Client: What are the sequences?

Consultant: The target, a nucleoside deaminase from Gammaproteobacteria: MHEQYMKIALEEAKKAFELGNLPIGCCIVLNGEVIARAHNLVDTNQSDLLHAELTAIRSCENLLFKNKRQATLYSTLEPCSMCAGAFVSASIGQLVYAADDNFVGSIALLKQNRYYDERLNVVTGICKEESQQLLNEYVELHKGRAHLSSKAT

The starting minibinder: MSDDEELERLQRANRRLYRRALALLREPGQGGKDSPAFKAVRREVMRSTEAMKAAAARVRRRERQ

In silico complex, binder last:
């Protein structure tokens, strides 16, 4: 059931939040086992590449390579094009995300290309309200910082 | 106290402030985002986060050396 794994991703999102990062979390599941979990570290590490999804994928690349299209990635927010591309390149079989990202969300854009459309097997809306609440709370706590209003809905 | 120990202490303090801010934001009947208590704790969170980031930057510089 997708909800149980999305709640694991949400626990990662809460960890990111308490460290001052965007509350975005991720986990990767293979054969019913969580093989990776990660959260946004962009502000903590001052690195724009340390998204939850990419960090999780990098941590279990060997298992993904050996088990092509068998794993599921859970993210609390629609991935950007970098992370969606990494998902496809790592041969993960299913993408499940909670909240839409109306600013840098990439799924509709990437599906305009046949290669990505055939490989982006997506389920959306799992735990959407819980994820959106964390994002709205983050924006409220950091009011006055540019770019944050695009995450609130 | 070492830079690593100071960072850990600041991280713990920052998490406590975030939890307090969220409790005030979620509390029914207290005005939520508009309450003076929430706004006061939000200012504390901002100061704490800046101190924590400065300490983290010091740790990162030492690790690169």
């Amino acid at each position: 059931m997708h909800e149980q794994y999305m709640k694991i991703a949400l626990e990662e999102a809460k960890k990111a939040f308490e460290l001052g990062n965007l509350p975005i979390g991720c986990c990767i599941v293979l054969n019913g086992e969580v093989i990776a979990r990660a959260h946004n570290l962009v502000d903590t590490n001052q690195s724009d590449l340390l998204h939850a999804e990419l960090t999780a994928i990098r941590s279990c690349e060997n298992l993904l390579f050996k088990n092509k299209r068998q794993a599921t990635l859970y993210s609390t927010l629609e991935p950007c094009s970098m992370c969606a591309g990494a998902f496809v390149s790592a041969s993960i079989g299913q993408l499940v995300y909670a909240a839409d990202d109306n600013f840098v969300g990439s799924i509709a854009l990437l599906k305009q290309n046949r290669y990505y459309d055939e490989r982006l097997n997506v389920v959306t809306g799992i735990c959407k309200e819980e994820s959106q609440q964390l994002l709205n709370e983050y924006v409220e706590l950091h009011k006055g910082r540019a770019h944050l209003s695009s995450k609130a809905t | 106290m070492s830079d690593d120990e100071e960072l850990e202490r600041l991280q713990r303090a920052n998490r406590r402030l975030y939890r307090r801010a969220l409790a005030l934001l979620r509390e029914p009947g207290q005005g939520g985002k508009d309450s003076p208590a929430f706004k006061a704790v939000r200012r504390e969170v901002m100061r704490s986060t800046e101190a924590m980031k400065a300490a983290a930057a010091r740790v990162r510089r030492r690790e690169r050396q």

Client: Where does the binder sit?

Consultant: Its two helices and connecting loop lie against helical stretches of the target around F17 to L19 and E137 to H142. There the target offers hydrophobic F17, L19 and L141 among acidic E18, E137 and E140, with basic K143 and R145 in a nearby loop. All structures and outcomes here come from computed predictions, not measurements of binding. Each round alters only the binder and is compared with the working design, the best so far.

Client: The first round pairs L25F in helix 1 with R42V in helix 2. L25 rests on target E137 and E140; R42 rests on L141 and holds E140 by a salt bridge and a backbone hydrogen bond. Is this likely to harm binding?

Consultant: Yes, likely very harmful: no reliable bound arrangement is predicted. Valine cannot replace arginine's polar bonds, and phenylalanine may crowd the glutamates, but either change could be responsible.

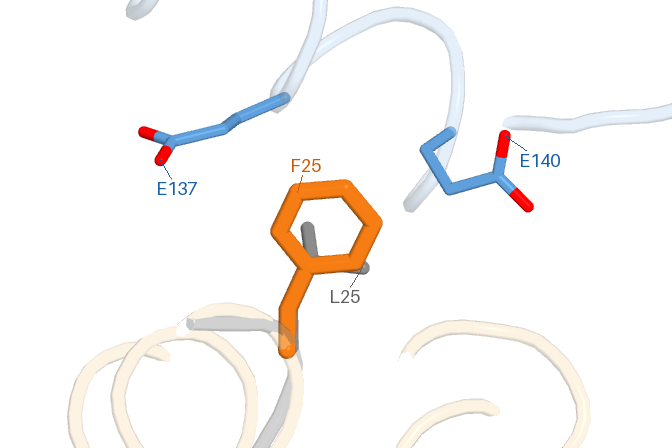
L25F overlaid on the earlier pose near target E137 and E140, with the old side chain gray, the new one orange and target residues blue. In every panel, a dashed line is a polar contact in that particular model; the text follows the consensus of the predictions, so the two can differ.

Client: F38, in helix 2, lies against target E140 and L141. What is the effect of F38M?

Consultant: Neutral, as predicted, so F38 stays. Methionine only grazes L141, which suggests the ring's fuller contact is not essential.

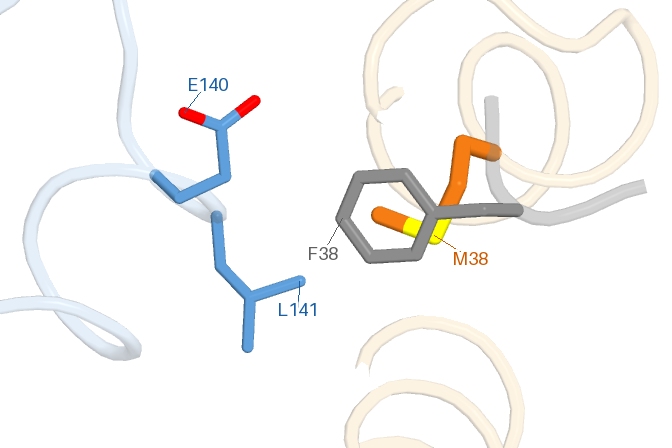
F38M beside target E140 and L141.

Client: Next come K33R and R60H. Loop residue K33 touches target E140 near the like-charged K143; R60, in helix 2, hydrogen-bonds to Q46 and the T44 backbone. How does this variant fare?

Consultant: About equally in the prediction, and neither is kept. R33 gains a salt bridge to E140, while H60 trades the hydrogen bonds for contact with N45. The effects may cancel, or both may be small.

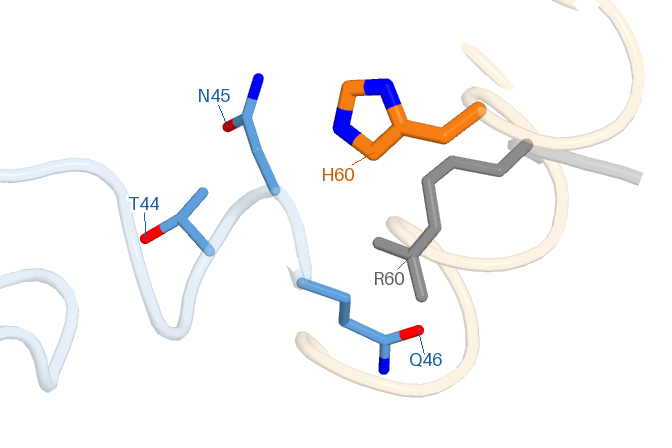
R60H with target T44, N45 and Q46.

Client: Now K33R comes with K53R in helix 2, where K53 touches target D43 near the positive R145. Better, worse or the same?

Consultant: Predicted to be about the same, so both lysines stay. R33 again bridges to E140, and R53 hydrogen-bonds to the target's G20 backbone but remains near R145. Extra bonds at these edges seem to buy little.

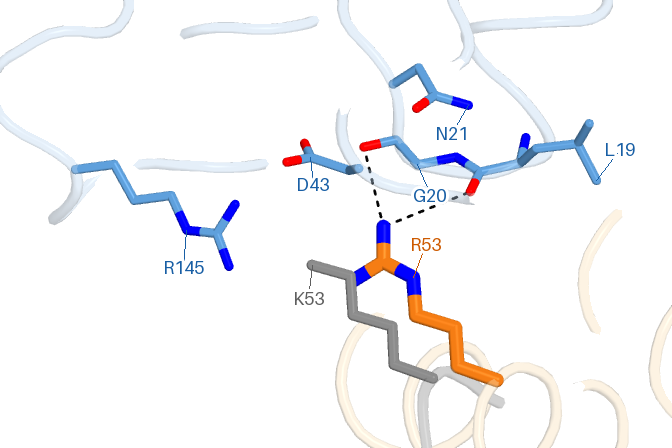
K53R near target G20, D43 and R145.

Client: In helix 1, Y18 lies against target F17, E18, L141 and H142, hydrogen-bonding to the last, and L25 meets E137 and E140. Do Y18T and L25V tend to improve or spoil binding?

Consultant: They seem to do neither in the model and are not kept. T18 retains F17 and L141, V25 just brushes E137, and binder A21 now reaches L141. Apparently neither large side chain is indispensable.

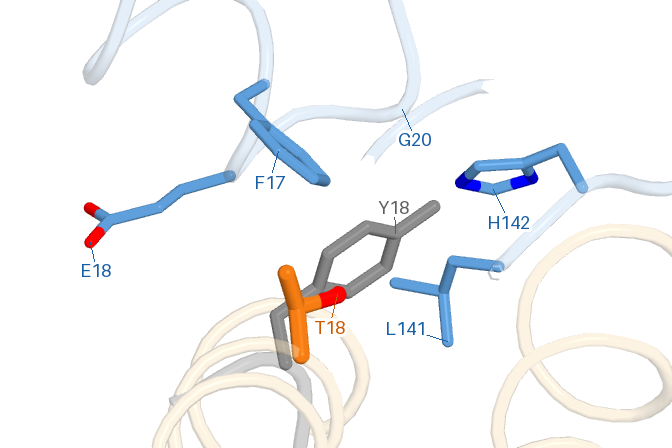
Y18T among target F17, E18, L141 and H142.

Client: Also in helix 1, L22 nestles against target F17, E137 and L141, and R26 forms a salt bridge with E137. Are L22N and R26P likely to be harmful?

Consultant: Yes, severely, with no dependable complex predicted. Asparagine puts a polar group on a hydrophobic patch, while proline removes the salt bridge and may distort the helix. Either could explain it.

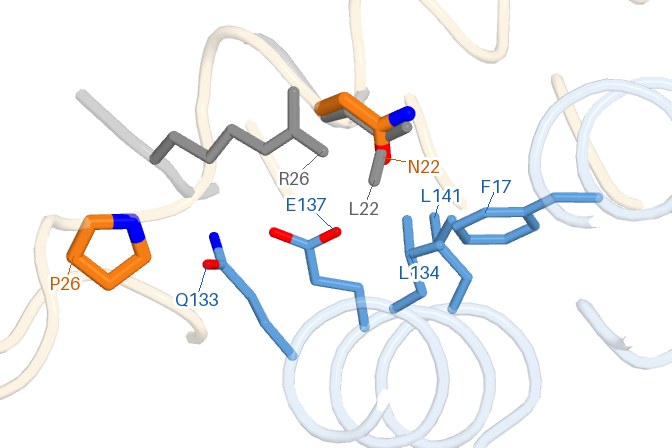
L22N and R26P overlaid on the earlier pose near target F17, E137 and L141.

Client: M46, in helix 2, makes no steady contact with the target. What is the effect of M46H?

Consultant: Positive, by prediction, and it enters the working design. Histidine hydrogen-bonds to the backbone of target L141 and lies against R145, while binder E50 gains a salt bridge to R145. A polar ring probably suits this spot because it offers a hydrogen bond that methionine cannot.

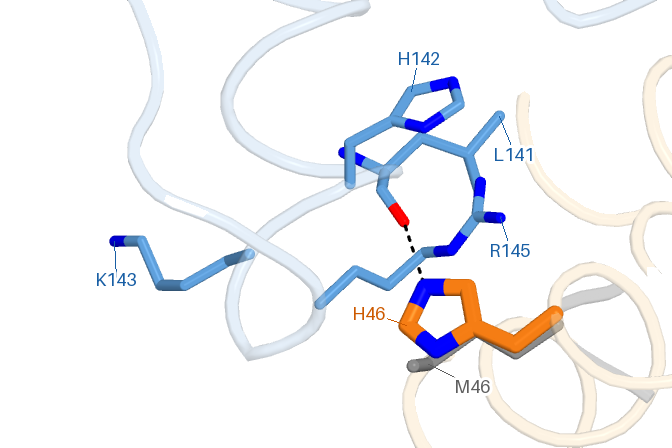
M46H near target L141, H142, K143 and R145.

Client: Y18 now touches target F17, E18 and L141, and T49, in helix 2, only skims R145. How does a variant with Y18A and T49Q fare?

Consultant: Far better in the prediction, and both are carried forward. A18 keeps F17 and E18, and Q49 hydrogen-bonds to H142. Binder A21 also meets L141, and L22 reaches L134. Removing the ring may let helix 1 settle closer while glutamine supplies reach, though their contributions cannot be separated.

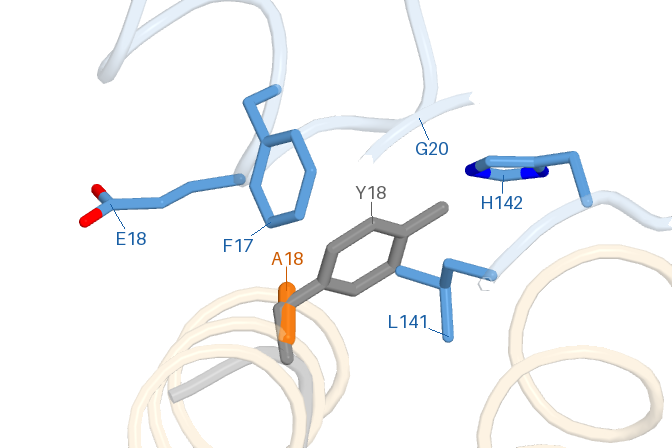
Y18A among target F17, E18, L141 and H142.

Client: With A18 resting on target F17 and E18, is A18M better, worse or the same?

Consultant: Predicted to be far worse, so alanine stays. Methionine keeps those contacts and adds L141, so the contacts alone don't explain it. Earlier designs accommodated tyrosine, but the present interface may leave less room.

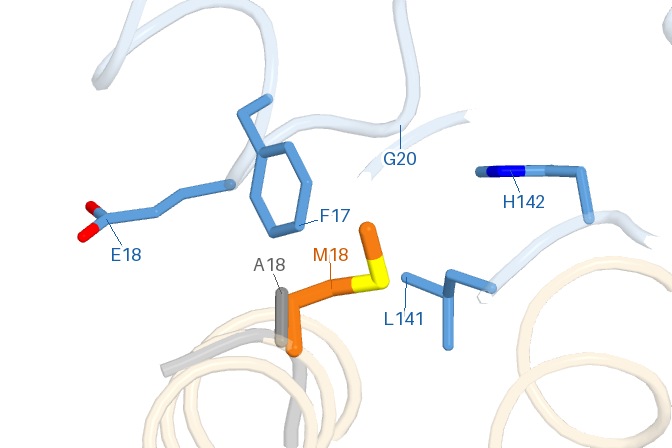
A18M among target F17, E18, L141 and H142.

Client: Early in helix 1, D3 has no lasting target contact and Q11 touches target L19. Do D3P and Q11K improve or spoil binding?

Consultant: They are expected to improve it, and both join the working design. P3 stays clear of the target, K11 rests on L19, and binder R15 now touches L19 too, although Q49 loses its bond to H142. Better coverage of that leucine, or a more positive binder near acidic residues, might help; neither change is tested alone.

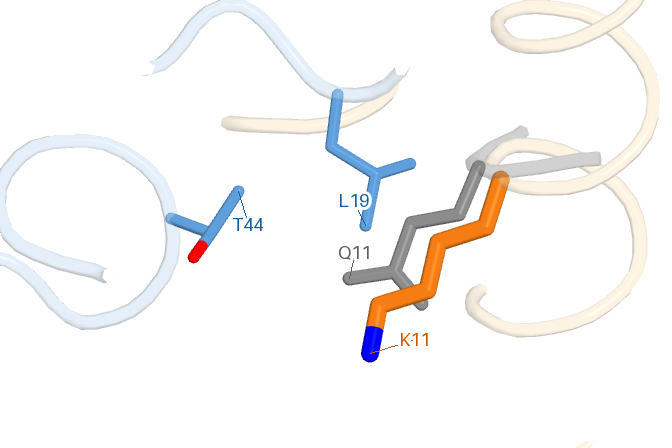
Q11K with target L19 and T44.

Client: K33 touches target E140 near K143, and K53 sits near R145. Are K33P and K53Q likely to be harmful?

Consultant: No, likely neutral, and they are not adopted. P33 still touches E140, and Q53 lightly brushes D43, Q46 and R145. Removing these like-charge pairings brings no predicted gain, perhaps because water already screens them.

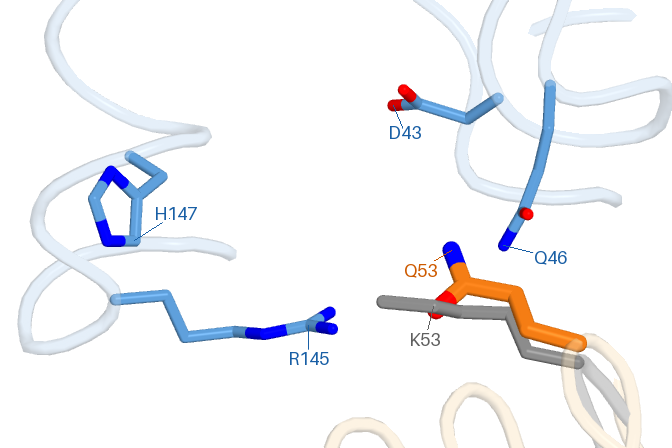
K53Q near target D43, Q46 and R145.

Client: A21, in helix 1, sits against target L141. What is the effect of A21F?

Consultant: Strongly negative in the prediction, so A21 stays. The ring lands on F17 and E137 and the binder shifts: its K11 and R15 leave target L19, and R15 also stops resting on E18. The likely cause is too much bulk where the helix approaches closely.

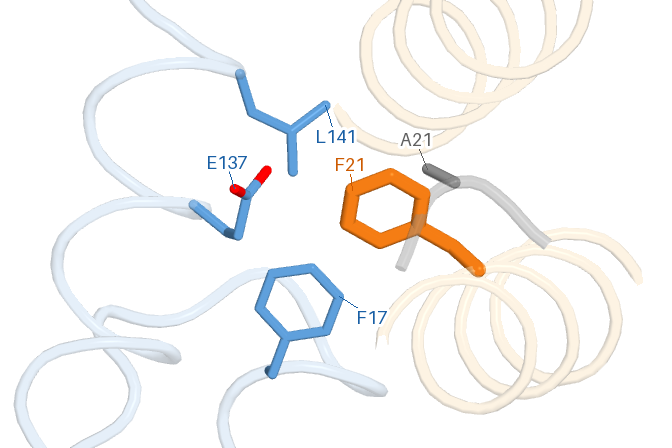
A21F with target F17, E137 and L141.

Client: Next, K53Q is paired with E63R in helix 2. K53 is near target R145, and E63 has no steady partner. How does that fare?

Consultant: About equally in the model, so neither is retained. Q53 now hydrogen-bonds to D43 and Q46, while R63 stays out of contact. Again, new bonds from position 53 seem to matter little.

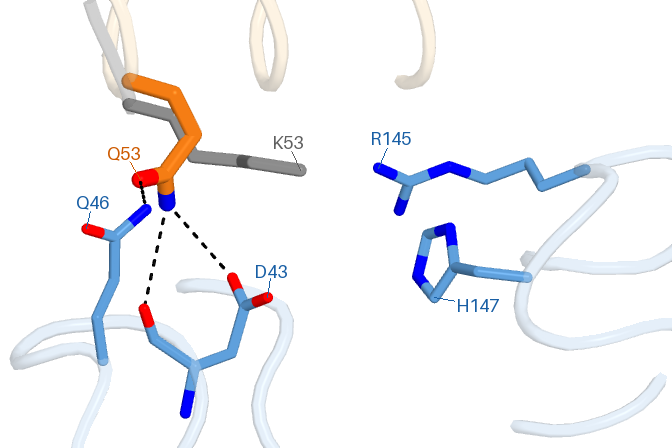
K53Q beside target D43, Q46 and R145.

Client: Returning to A21 and its contact with target L141, is A21H better, worse or the same?

Consultant: Far worse, with no trustworthy placement predicted, so it is dropped. Both a polar and a nonpolar ring fare badly here, which points to size as the problem.

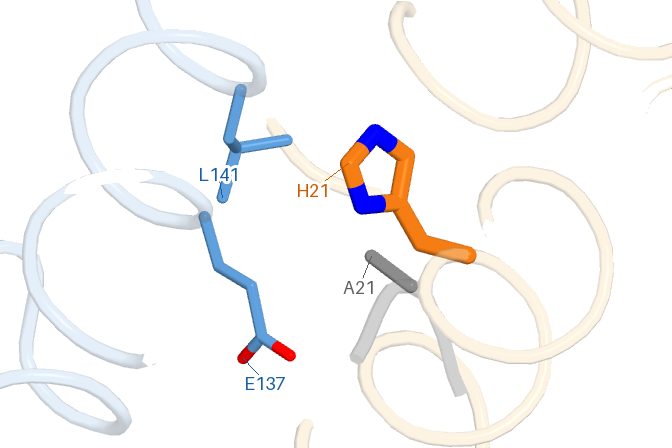
A21H near target E137 and L141.

Client: A18 touches target F17 and E18, and R60 now simply rests on Q46. Do A18V and R60Q improve or spoil binding?

Consultant: They are predicted to spoil it and are left out. V18 adds L141 and Q60 hydrogen-bonds to the N45 backbone, but binder R15 loses L19 and L22 loses L134. Extra bulk at 18 would fit the methionine result, though R60Q may contribute.

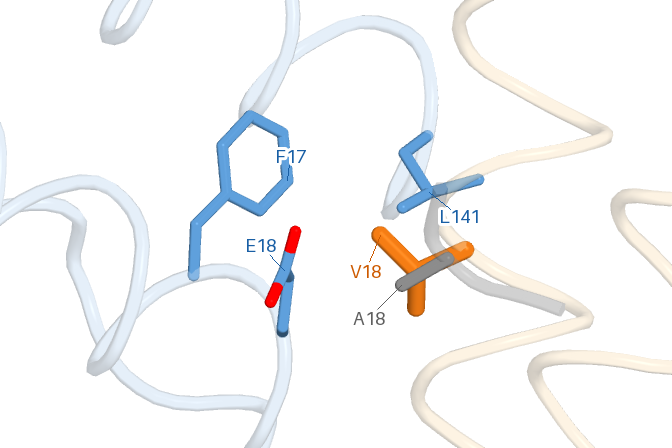
A18V with target F17, E18 and L141.

Client: K33 lies on target E140, and F38 on E140 and L141. Are K33I and F38Y likely to be harmful?

Consultant: Yes, likely very harmful, so neither is kept. Both retain those contacts, Y38 adds a hydrogen bond to E140, and binder Q49 regains its bond to H142, so the contacts give no clear explanation. Position 33 has tolerated arginine and proline, which casts some suspicion on the tyrosine hydroxyl without isolating it.

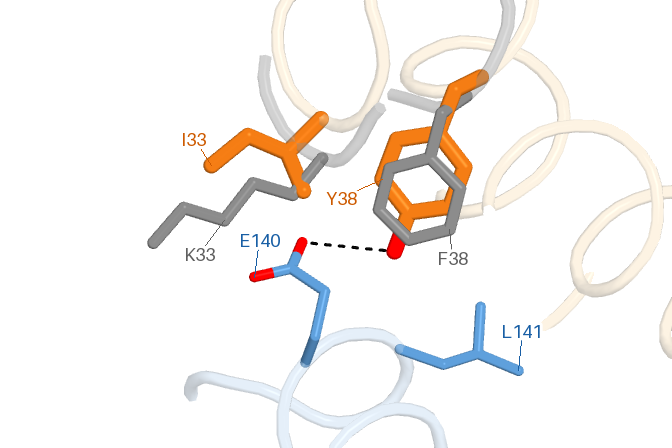
F38Y and K33I beside target E140 and L141.

Client: In helix 1, R15 lies against target E18 and L19, and R19 forms a salt bridge with E18. What is the effect of R15H with R19K?

Consultant: Strongly negative, as predicted, and both arginines stay. H15 hydrogen-bonds to E18 but leaves L19, and K19 touches E18 without the salt bridge. Binder N14 also loses its bond to the E18 backbone, and K11 loses L19. The arginines' reach and charge probably secure this region, though either change might dominate.

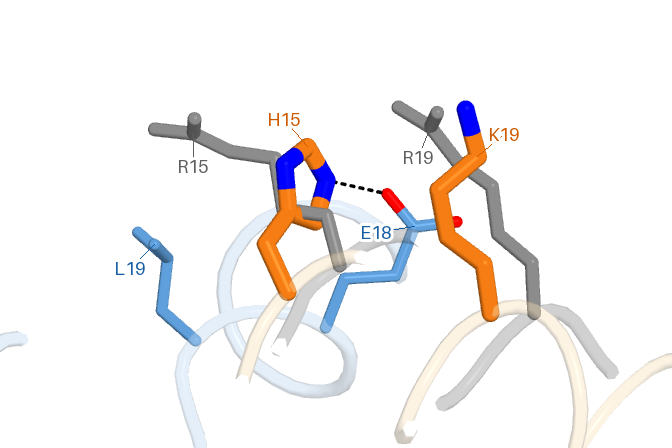
R15H and R19K with target E18 and L19.

Client: Which design comes out best overall?

Consultant: The one carrying D3P, Q11K, Y18A, M46H and T49Q. It is predicted to bind far better than the start, with a confidently modelled interface.

Its sequence: MSPDEELERLKRANRRLARRALALLREPGQGGKDSPAFKAVRREVHRSQEAMKAAAARVRRRERQ

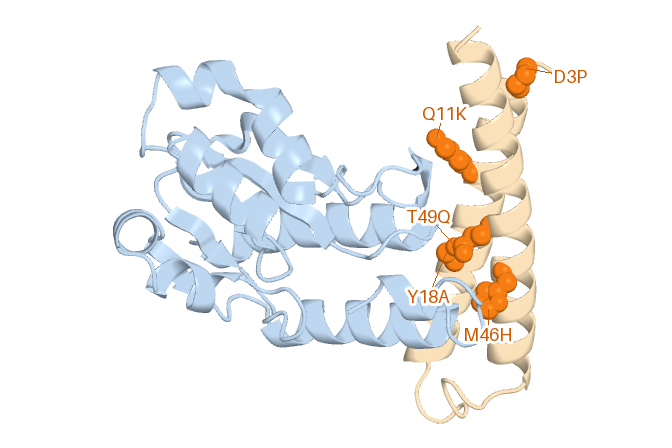
The whole final complex, with the target pale blue, the binder pale orange and side chains that differ from the start as orange spheres.

Client: So what does this target want from a binder?

Consultant: The predictions favor a close hydrophobic fit over target F17, L134 and L141: small alanines at binder positions 18 and 21, leucine at 22, and F38 and V45 alongside. Around it, they favor long, positive side chains, with K11, R15 and R19 covering target E18 and L19, R26 pairing with E137, and R42 bonding to the E140 backbone. On helix 2, they favor polar partners: H46 for the target's L141 backbone, and Q49 and E50 for R145, where the final model places Q49's hydrogen bond. Binder positions 33 and 53 appear more permissive.

The clearest things to avoid are rings at 21 and renewed bulk at 18. Paired changes also caution against a polar residue at 22, proline at 26, tyrosine at 38 and replacing the interface arginines at 15, 19 and 42. Added contacts count for little in these predictions unless the close central fit survives.